The starting design is a 123-residue nanobody directed at a carboxymuconolactone decarboxylase family protein from Vibrio.

Target sequence: MNSFKFHTPTDSSVQGRAILNQVQDSYGFVPNLFAYMAEAPVTVEAYLSLTQLLDKLSLTPQQSQIVLLAISQENGCGFCIAAHHAIGKRKGVPEQTASEMIAGREISDLKTRALVRFAHQMVEKRGWLDEQDLSDFFAAGFEQKHVFEIILIAAIKTLSNYSNHLTRPEINPELMAMLKPGK

Starting nanobody: QVQLQESGGGLVQAGGSLRLSCTASGRTSDIIREGWFRQAPGKEREFVATVDVDDGDTDYADSVKGRFTISRDNAKNTVYLQMNSLKPEDTAVYYCAALAINDGDSPPFALYWGQGTQVTVSS

Predicted complex (target, then binder):
Amino acid sequence: MNSFKFHTPTDSSVQGRAILNQVQDSYGFVPNLFAYMAEAPVTVEAYLSLTQLLDKLSLTPQQSQIVLLAISQENGCGFCIAAHHAIGKRKGVPEQTASEMIAGREISDLKTRALVRFAHQMVEKRGWLDEQDLSDFFAAGFEQKHVFEIILIAAIKTLSNYSNHLTRPEINPELMAMLKPGK
Amino acid sequence: QVQLQESGGGLVQAGGSLRLSCTASGRTSDIIREGWFRQAPGKEREFVATVDVDDGDTDYADSVKGRFTISRDNAKNTVYLQMNSLKPEDTAVYYCAALAINDGDSPPFALYWGQGTQVTVSS
């Protein structure tokens, strides 16, 4: 389907093998997306490093998952939408909110609605937000630091969602079975 | 960060029953789903059953539906696989698996494995 090389812990550059072996040892498997991204091993390292910083945000865990989901929607990544829905459930995202987002319905909670709208605008406008977009976000009770935290999340999802669109990796069979068992 | 220990494997006659257990230790709060896989000689590892840690939702491979039941004791961090009406085709090494968010807010998930326990079904 695509012409990108599929790397493995035994078939890659020195740095590619090192990072893929680290992933294998840490996670018990290598996500197929990382097998493709290992063409440039630093991109795997960047993704792993950046995602570890998410627990340091001032956005709540619920808000962070809502933003991750919103950005994955705008980037059109179906697997990422399913994954962030599952993680969001664990982190306490209300099922009503998740359902509204996935269905494209108006979000009932006003502060959450503003958060989702801002995250969608960040991606859709590629950072060219106007004064009204910013004013609405701040009026909903968010702060300047949250703007930059949303940009961080967008950068993380750009790495994963864009790479996913180009390489269209098959989801690891064991991971698929755990998330979507059977057929 | 998560360790899984299976027990309960053994030799059983066709038509018999066996119950597997898998106890998780370490950062068990990160686990979102648990399950069982099996690998027969000369075959690829295959999915058997899974259970959601939070709401108890279960699913099964078609080959075991109606015969196997997965359950979880949250207080003991233990998942069980009750295997009834066993057939020689169920002979395999059975592996416990745990899917965890790996202390993060984004994929990839961490997938942890036990060492496996042998189940042998004789005719």

Numbering runs sequentially along each chain rather than following an antibody scheme. The binder's CDR3 lies across target Y27, Y47, I87 and L175, its CDR1 and CDR2 reach target K89 and R90, and its framework rests against target E174 to P181. All structures and binding effects here are computed, not measured. Each variant is built on and compared with the reference, the best design so far.

## Variant 1: D52T+D103N

Next to the reference, D52T+D103N is predicted to bind worse. In CDR2, T52 gives up the salt bridge to target K89, while N103 in CDR3 only grazes the target. The pose shifts and binder D55 loses K89 too, so the lost charge pairing may contribute.

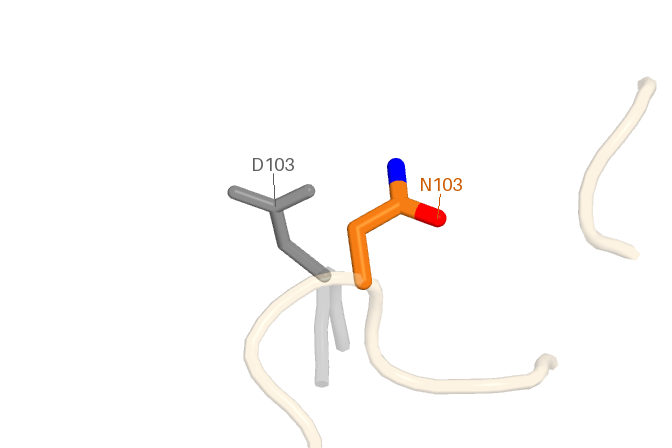
D103N, with no target residue near enough to draw; close-ups show old side chains gray, new ones orange and target residues blue. Only one of the repeated predictions is pictured each time, with dashes for its possible hydrogen bonds; the text goes by what most predictions agree on, which may be fewer bonds.

## Variant 2: I32V+D59W+F109K

For I32V+D59W+F109K, we'd expect far weaker binding. V32 and W59 keep their predecessors' partners, but in CDR3, K109 loses target A83, I87 and L179 as the pose shifts. A charged side chain probably suits this hydrophobic patch poorly.

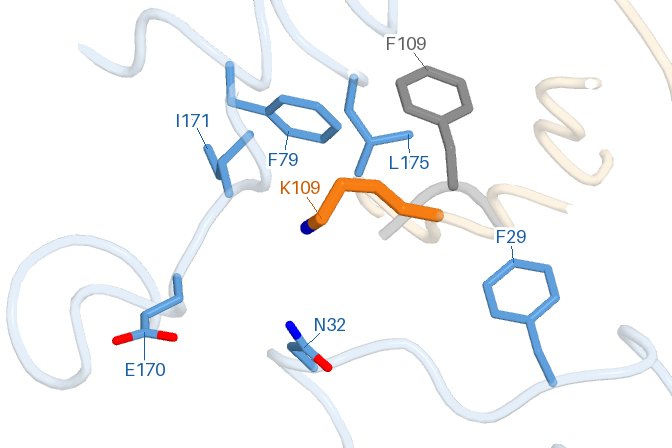
F109K near target F29, F79 and L175, with the old binder laid onto the new pose.

## Variant 3: G35E+L99V+L111P

With G35E+L99V+L111P, predicted affinity drops sharply. No reliable pose emerges, so explanations are tentative. Valine shortens a side chain that rested on target L175, M178 and L179, and proline lacks the amide hydrogen that L111 may need for its backbone bond with target Y27.

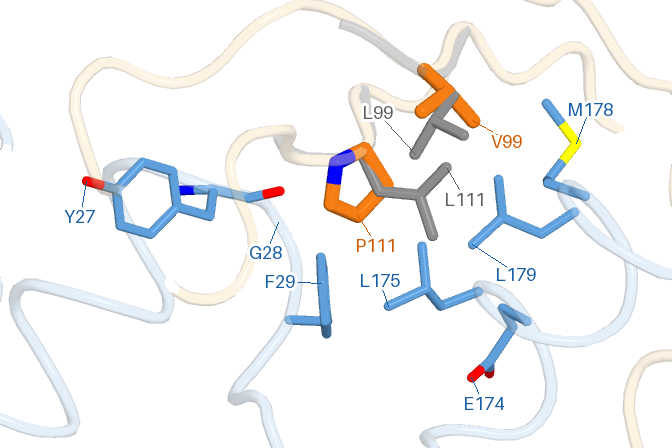
L111P and L99V near target Y27, F29, L175 and M178, with the variant laid onto the earlier pose.

## Variant 4: D52E+D55N+L111F

Computationally, D52E+D55N+L111F binds less well than the reference. F111 keeps the backbone bond and adds target G28, L175 and M178, but both CDR2 substitutions lose their salt bridges to target K89. More contact need not mean better binding.

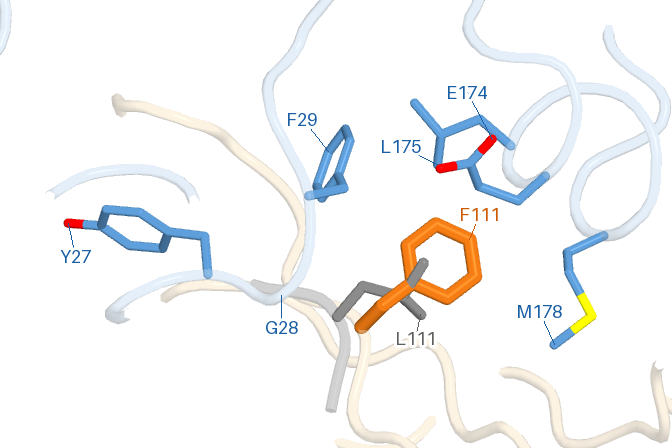
L111F beside target Y27, G28, F29, E174, L175 and M178.

## Variant 5: P108R+L111G+Y112W

I'd call P108R+L111G+Y112W a predicted loss. R108 leaves target P31 and F34, and G111 holds no lasting contact. W112 reaches target Q24 and D25 in the shifted pose, apparently too little to replace that hydrophobic packing.

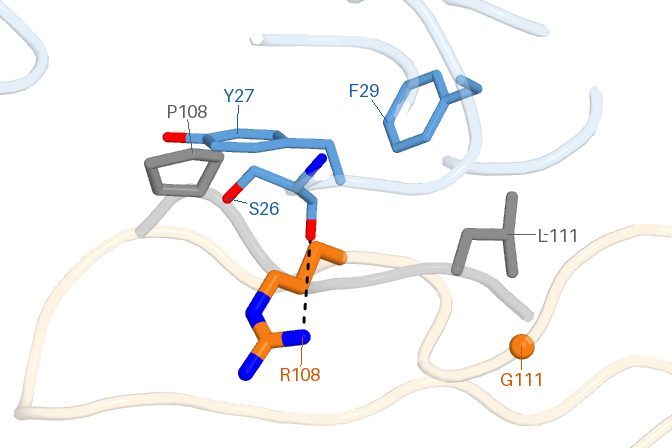
P108R and L111G near target S26, Y27 and F29, with the old binder laid onto the new pose.

## Variant 6: D55L+F109W+L111T

Should the binder carry D55L+F109W+L111T, its predicted affinity falls steeply. No trustworthy pose remains to explain why. Tryptophan may crowd the F109 site, while the other substitutions remove a charge facing target K89 and a leucine facing target F29.

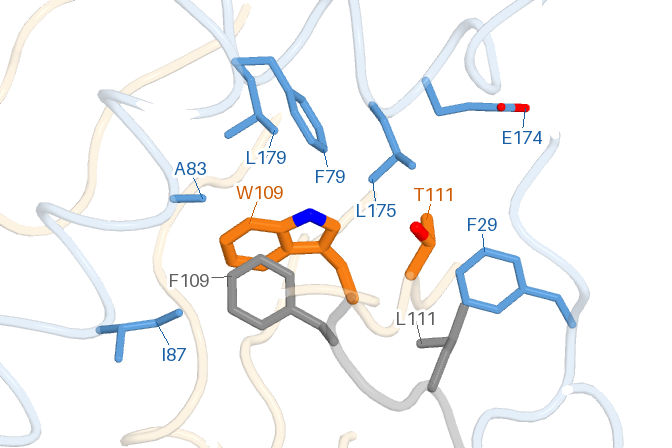
F109W and L111T near target F29, F79, I87 and L175.

## Variant 7: D55W+I101Y+D105H

Against the reference, D55W+I101Y+D105H is modelled to bind worse. Y101 adds target R90, but W55 loses target K89. H105 trades a backbone bond to target Q65 and a salt bridge to K91 for packing on Y27 and T51. The pose shifts, and the lost polar contacts may outweigh the gains.

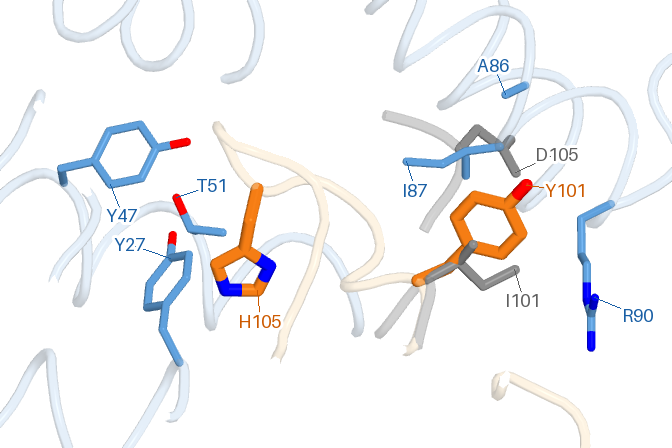
D105H and I101Y near target Y27, T51, I87 and R90, with the old binder laid onto the new pose.

## Variant 8: S29N+D105T+Y112M

For S29N+D105T+Y112M, we'd expect weaker binding. N29 keeps its backbone bond to target R90, and position 112 had little contact to lose. T105 leaves target Q65 and K91 for Y27 and Y47, while binder P108 slips off target P31 and F34, suggesting that D105 helps seat the loop.

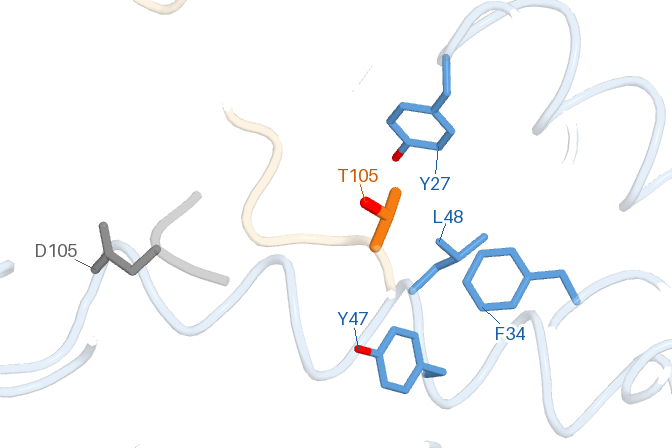
D105T near target Y27, F34 and Y47, with the old binder laid onto the new pose.

## Variant 9: D54T+L99Y+P107L

With D54T+L99Y+P107L, predicted affinity worsens. T54 loses the salt bridge to target R90, and Y99 loses target M178. L107 gives up proline's backbone bond to target Y47 and its packing on A83, H84 and I87. Any of these could be responsible.

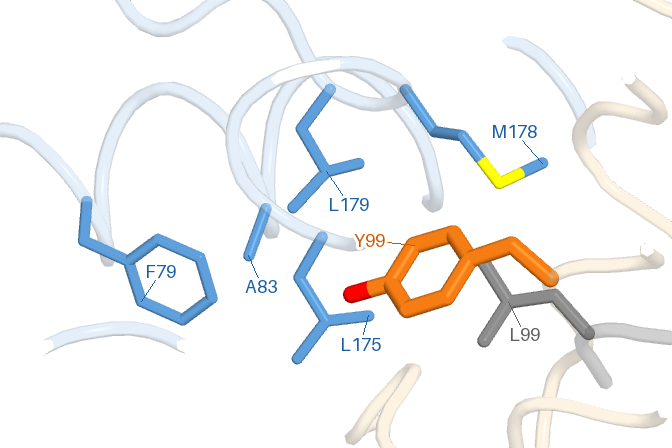
L99Y near target F79, L175, M178 and L179.

## Variant 10: D30L+R33L+N102Y

Computationally, D30L+R33L+N102Y binds about as well as the reference, which stays in place. In CDR1, L30 remains peripheral and L33 trades a hydrogen bond to target M178 for added packing on L179. Y102 adds target S26. These changes may be minor or may cancel.

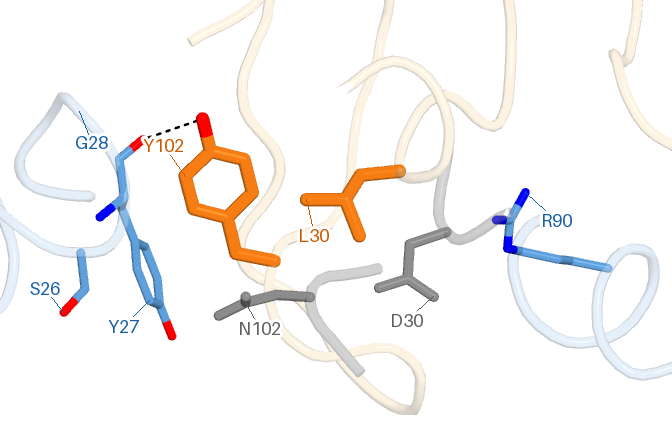
N102Y and D30L near target S26, Y27 and R90.

## Variant 11: N102D+S106A+A110K

I'd call N102D+S106A+A110K a predicted gain, and it becomes the reference. D102 lets go of target Y27, A106 bonds to target Y47 through its backbone instead of a hydroxyl, and K110 lies along target S26 and Y27. The pose shifts, pairing binder D103 with target K91 and breaking binder D52's bridge to K89, which is evidently dispensable here. No single contact explains the gain.

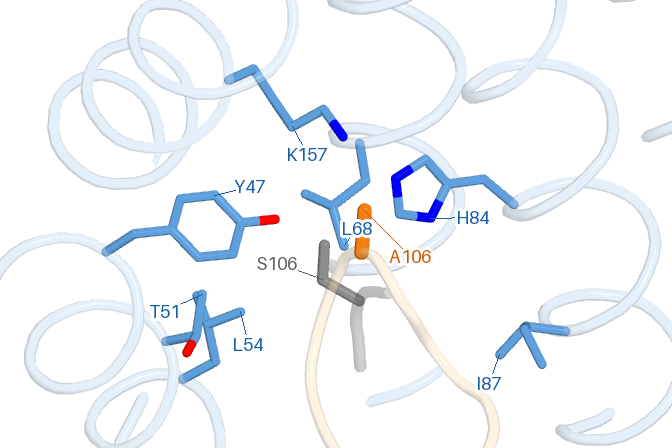
S106A among target Y47, T51, L54 and L68.

## Variant 12: R33A+I101L+P107F

Should the binder carry R33A+I101L+P107F, its predicted affinity rises, and all three substitutions carry forward. P107 had been left touching only target P31, whereas F107 also reaches Y27, F29, F79 and L175. A33 removes a positive charge near target K180 and K183, and L101 keeps target R90 but loses I87. Aromatic packing and reduced repulsion could both help.

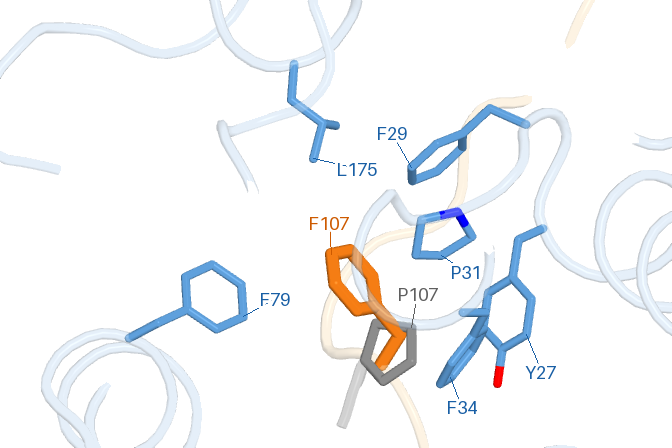
P107F among target Y27, F29, P31, F79 and L175.

## Variant 13: G35E+D52V+D57E

Next to the new reference, G35E+D52V+D57E is predicted to bind worse. V52 and E57 lose salt bridges to target K183 and K180, respectively. E35 sits against target E174, a potentially repulsive pairing, and binder F37 and F47 lose packing on the same helix.

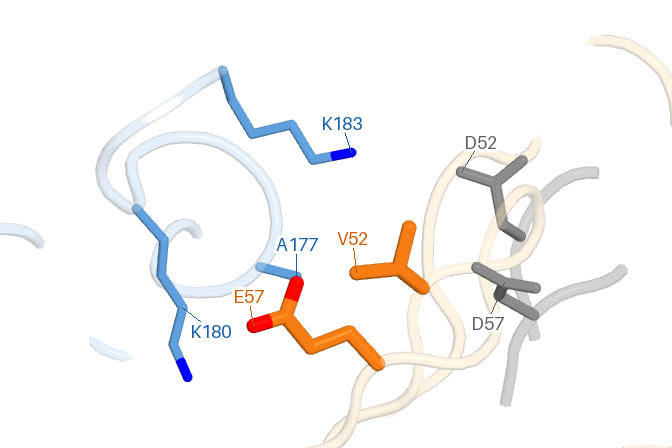
D52V and D57E near target A177, K180 and K183.

## Variant 14: D103L+G104D

For D103L+G104D, we'd expect stronger binding, making this the reference. L103 trades a salt bridge with target R90 for packing on Q65 and G92 and a backbone bond to Q65. D104 touches target D55, despite their like charges. In the shifted pose, binder D105 bonds to target Q65 and A106 meets target L68, so a better-seated loop may explain the gain.

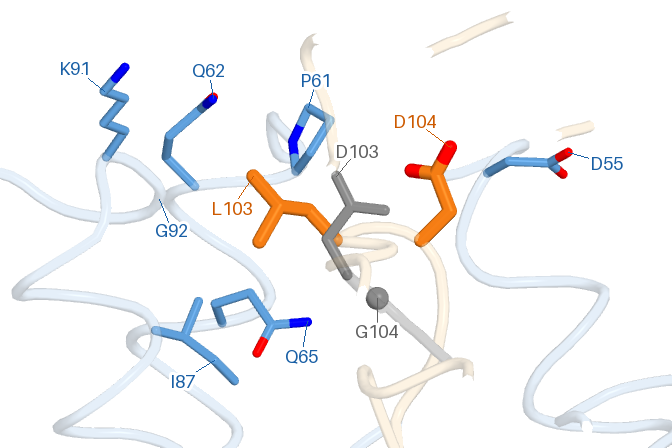
D103L and G104D near target D55, Q65, K91 and G92.

## Variant 15: F107P+K110L

With F107P+K110L, predicted affinity falls sharply. L110 still touches target Y27, but the restored proline loses target F29 and the backbone bond to Y47. Binder residues 103 to 105 also lose contacts with target Q65 and D55. F107 may support the whole loop, though it is not changed alone.

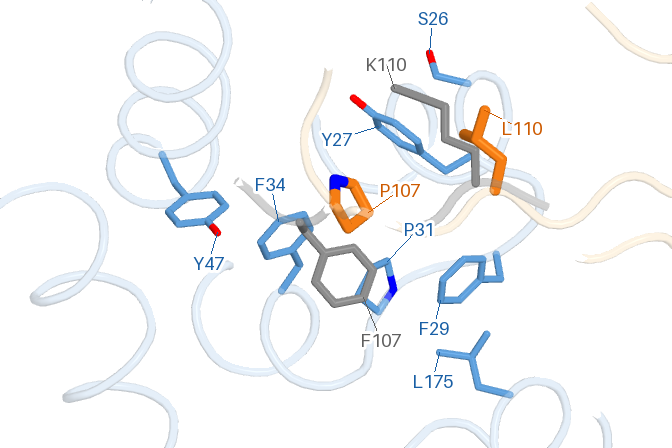
F107P and K110L near target Y27, F29, P31 and Y47.

## Variant 16: A33P+L103H

Computationally, A33P+L103H compares unfavorably with the reference. P33 loses target M178, and neighboring binder I32 stops packing on target R90, perhaps because proline constrains CDR1. H103 retains target Q65 but exchanges G92 for K91.

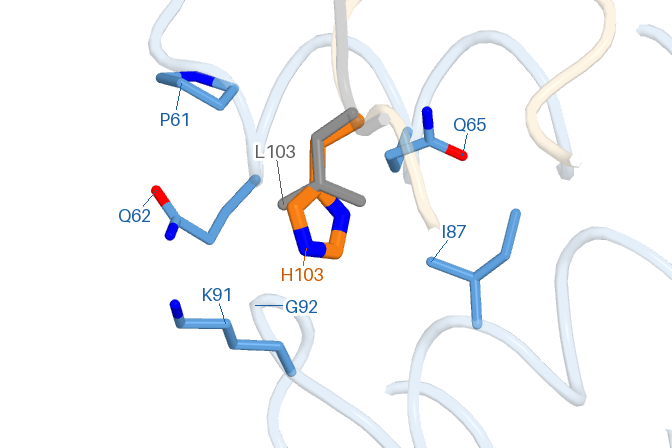
L103H near target Q65, K91 and G92.

## Variant 17: I32Q+F109Y+K110V

I'd call I32Q+F109Y+K110V a predicted step down. Q32 loses its hold on target R90, while V110 keeps target Y27. Y109 exchanges target A83 for F79, and its hydroxyl may be unwelcome in these nonpolar surroundings.

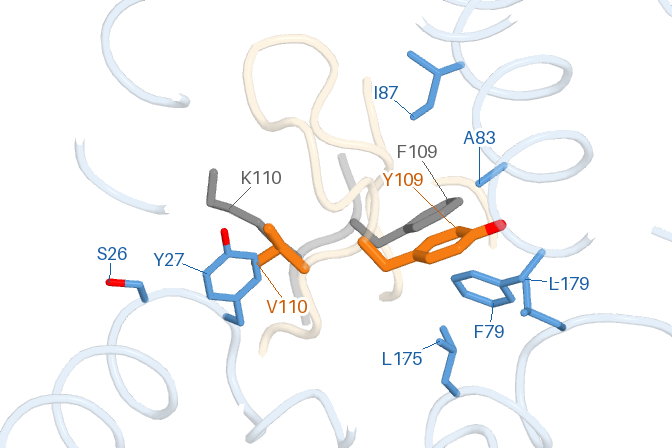
F109Y and K110V near target Y27, F79, A83 and L175.

## Variant 18: E34L+L103S+D105R

Should the binder carry E34L+L103S+D105R, its predicted affinity falls. Position 34 remains marginal, but S103 loses target Q65 and G92. R105 bonds to target S26 in place of Y27, T51 and Q65, probably loosening the loop's polar anchoring.

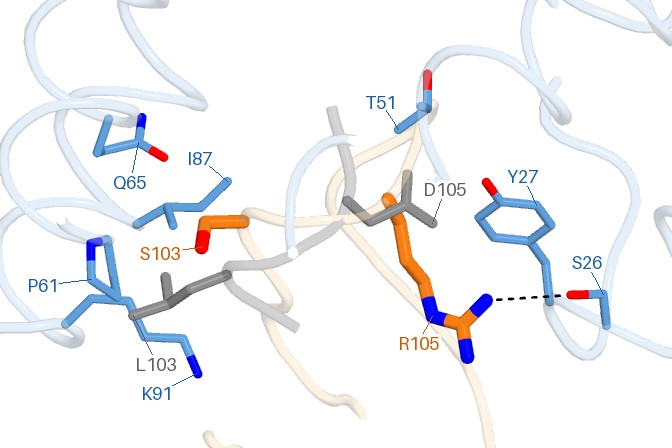
D105R and L103S near target S26, Y27, T51 and Q65.

## The final design and its interface

The best design is variant 14, carrying R33A+I101L+N102D+D103L+G104D+S106A+P107F+A110K. It is predicted to bind far better than the start, with a confidently modelled interface.

Final nanobody: QVQLQESGGGLVQAGGSLRLSCTASGRTSDIIAEGWFRQAPGKEREFVATVDVDDGDTDYADSVKGRFTISRDNAKNTVYLQMNSLKPEDTAVYYCAALALDLDDAFPFKLYWGQGTQVTVSS

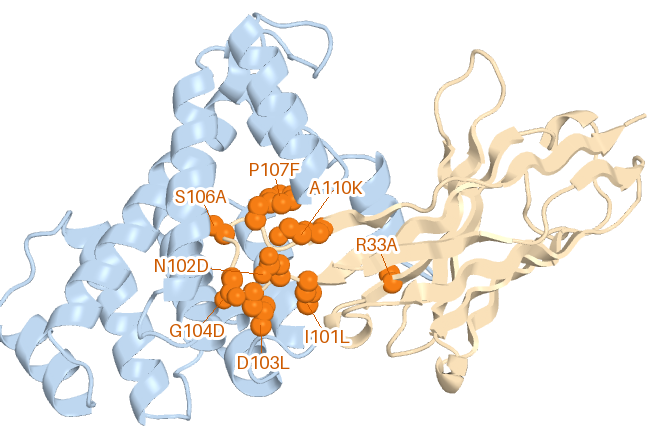
The final complex, with the target pale blue, the binder pale orange and side chains that differ from the start as orange spheres.

The predictions favor a binder that grips this target mainly through CDR3, although grouped substitutions leave each position's share uncertain. They favor phenylalanine at 107 against target Y27, F29 and P31, and at 109 against target A83, L175 and L179. Leucine suits 99, on target L175 to L179, and 111, which packs on target F29 and bonds to the Y27 backbone.

Toward target T51, Q65 and L68, they favor leucine at 103, aspartate at 105 for hydrogen bonding, and a small residue at 106. Around this core, binder I32 and D52 hold target R90, A33 meets target M178, and framework F37, F47 and W113 cover target E174 to M178.

The changes to avoid are those found in variants predicted to be weaker: charge, a hydroxyl or extra bulk at 109, replacement of L99, L111 or D105, glutamate at 35, polar residues in place of L103, and a return to proline at 107.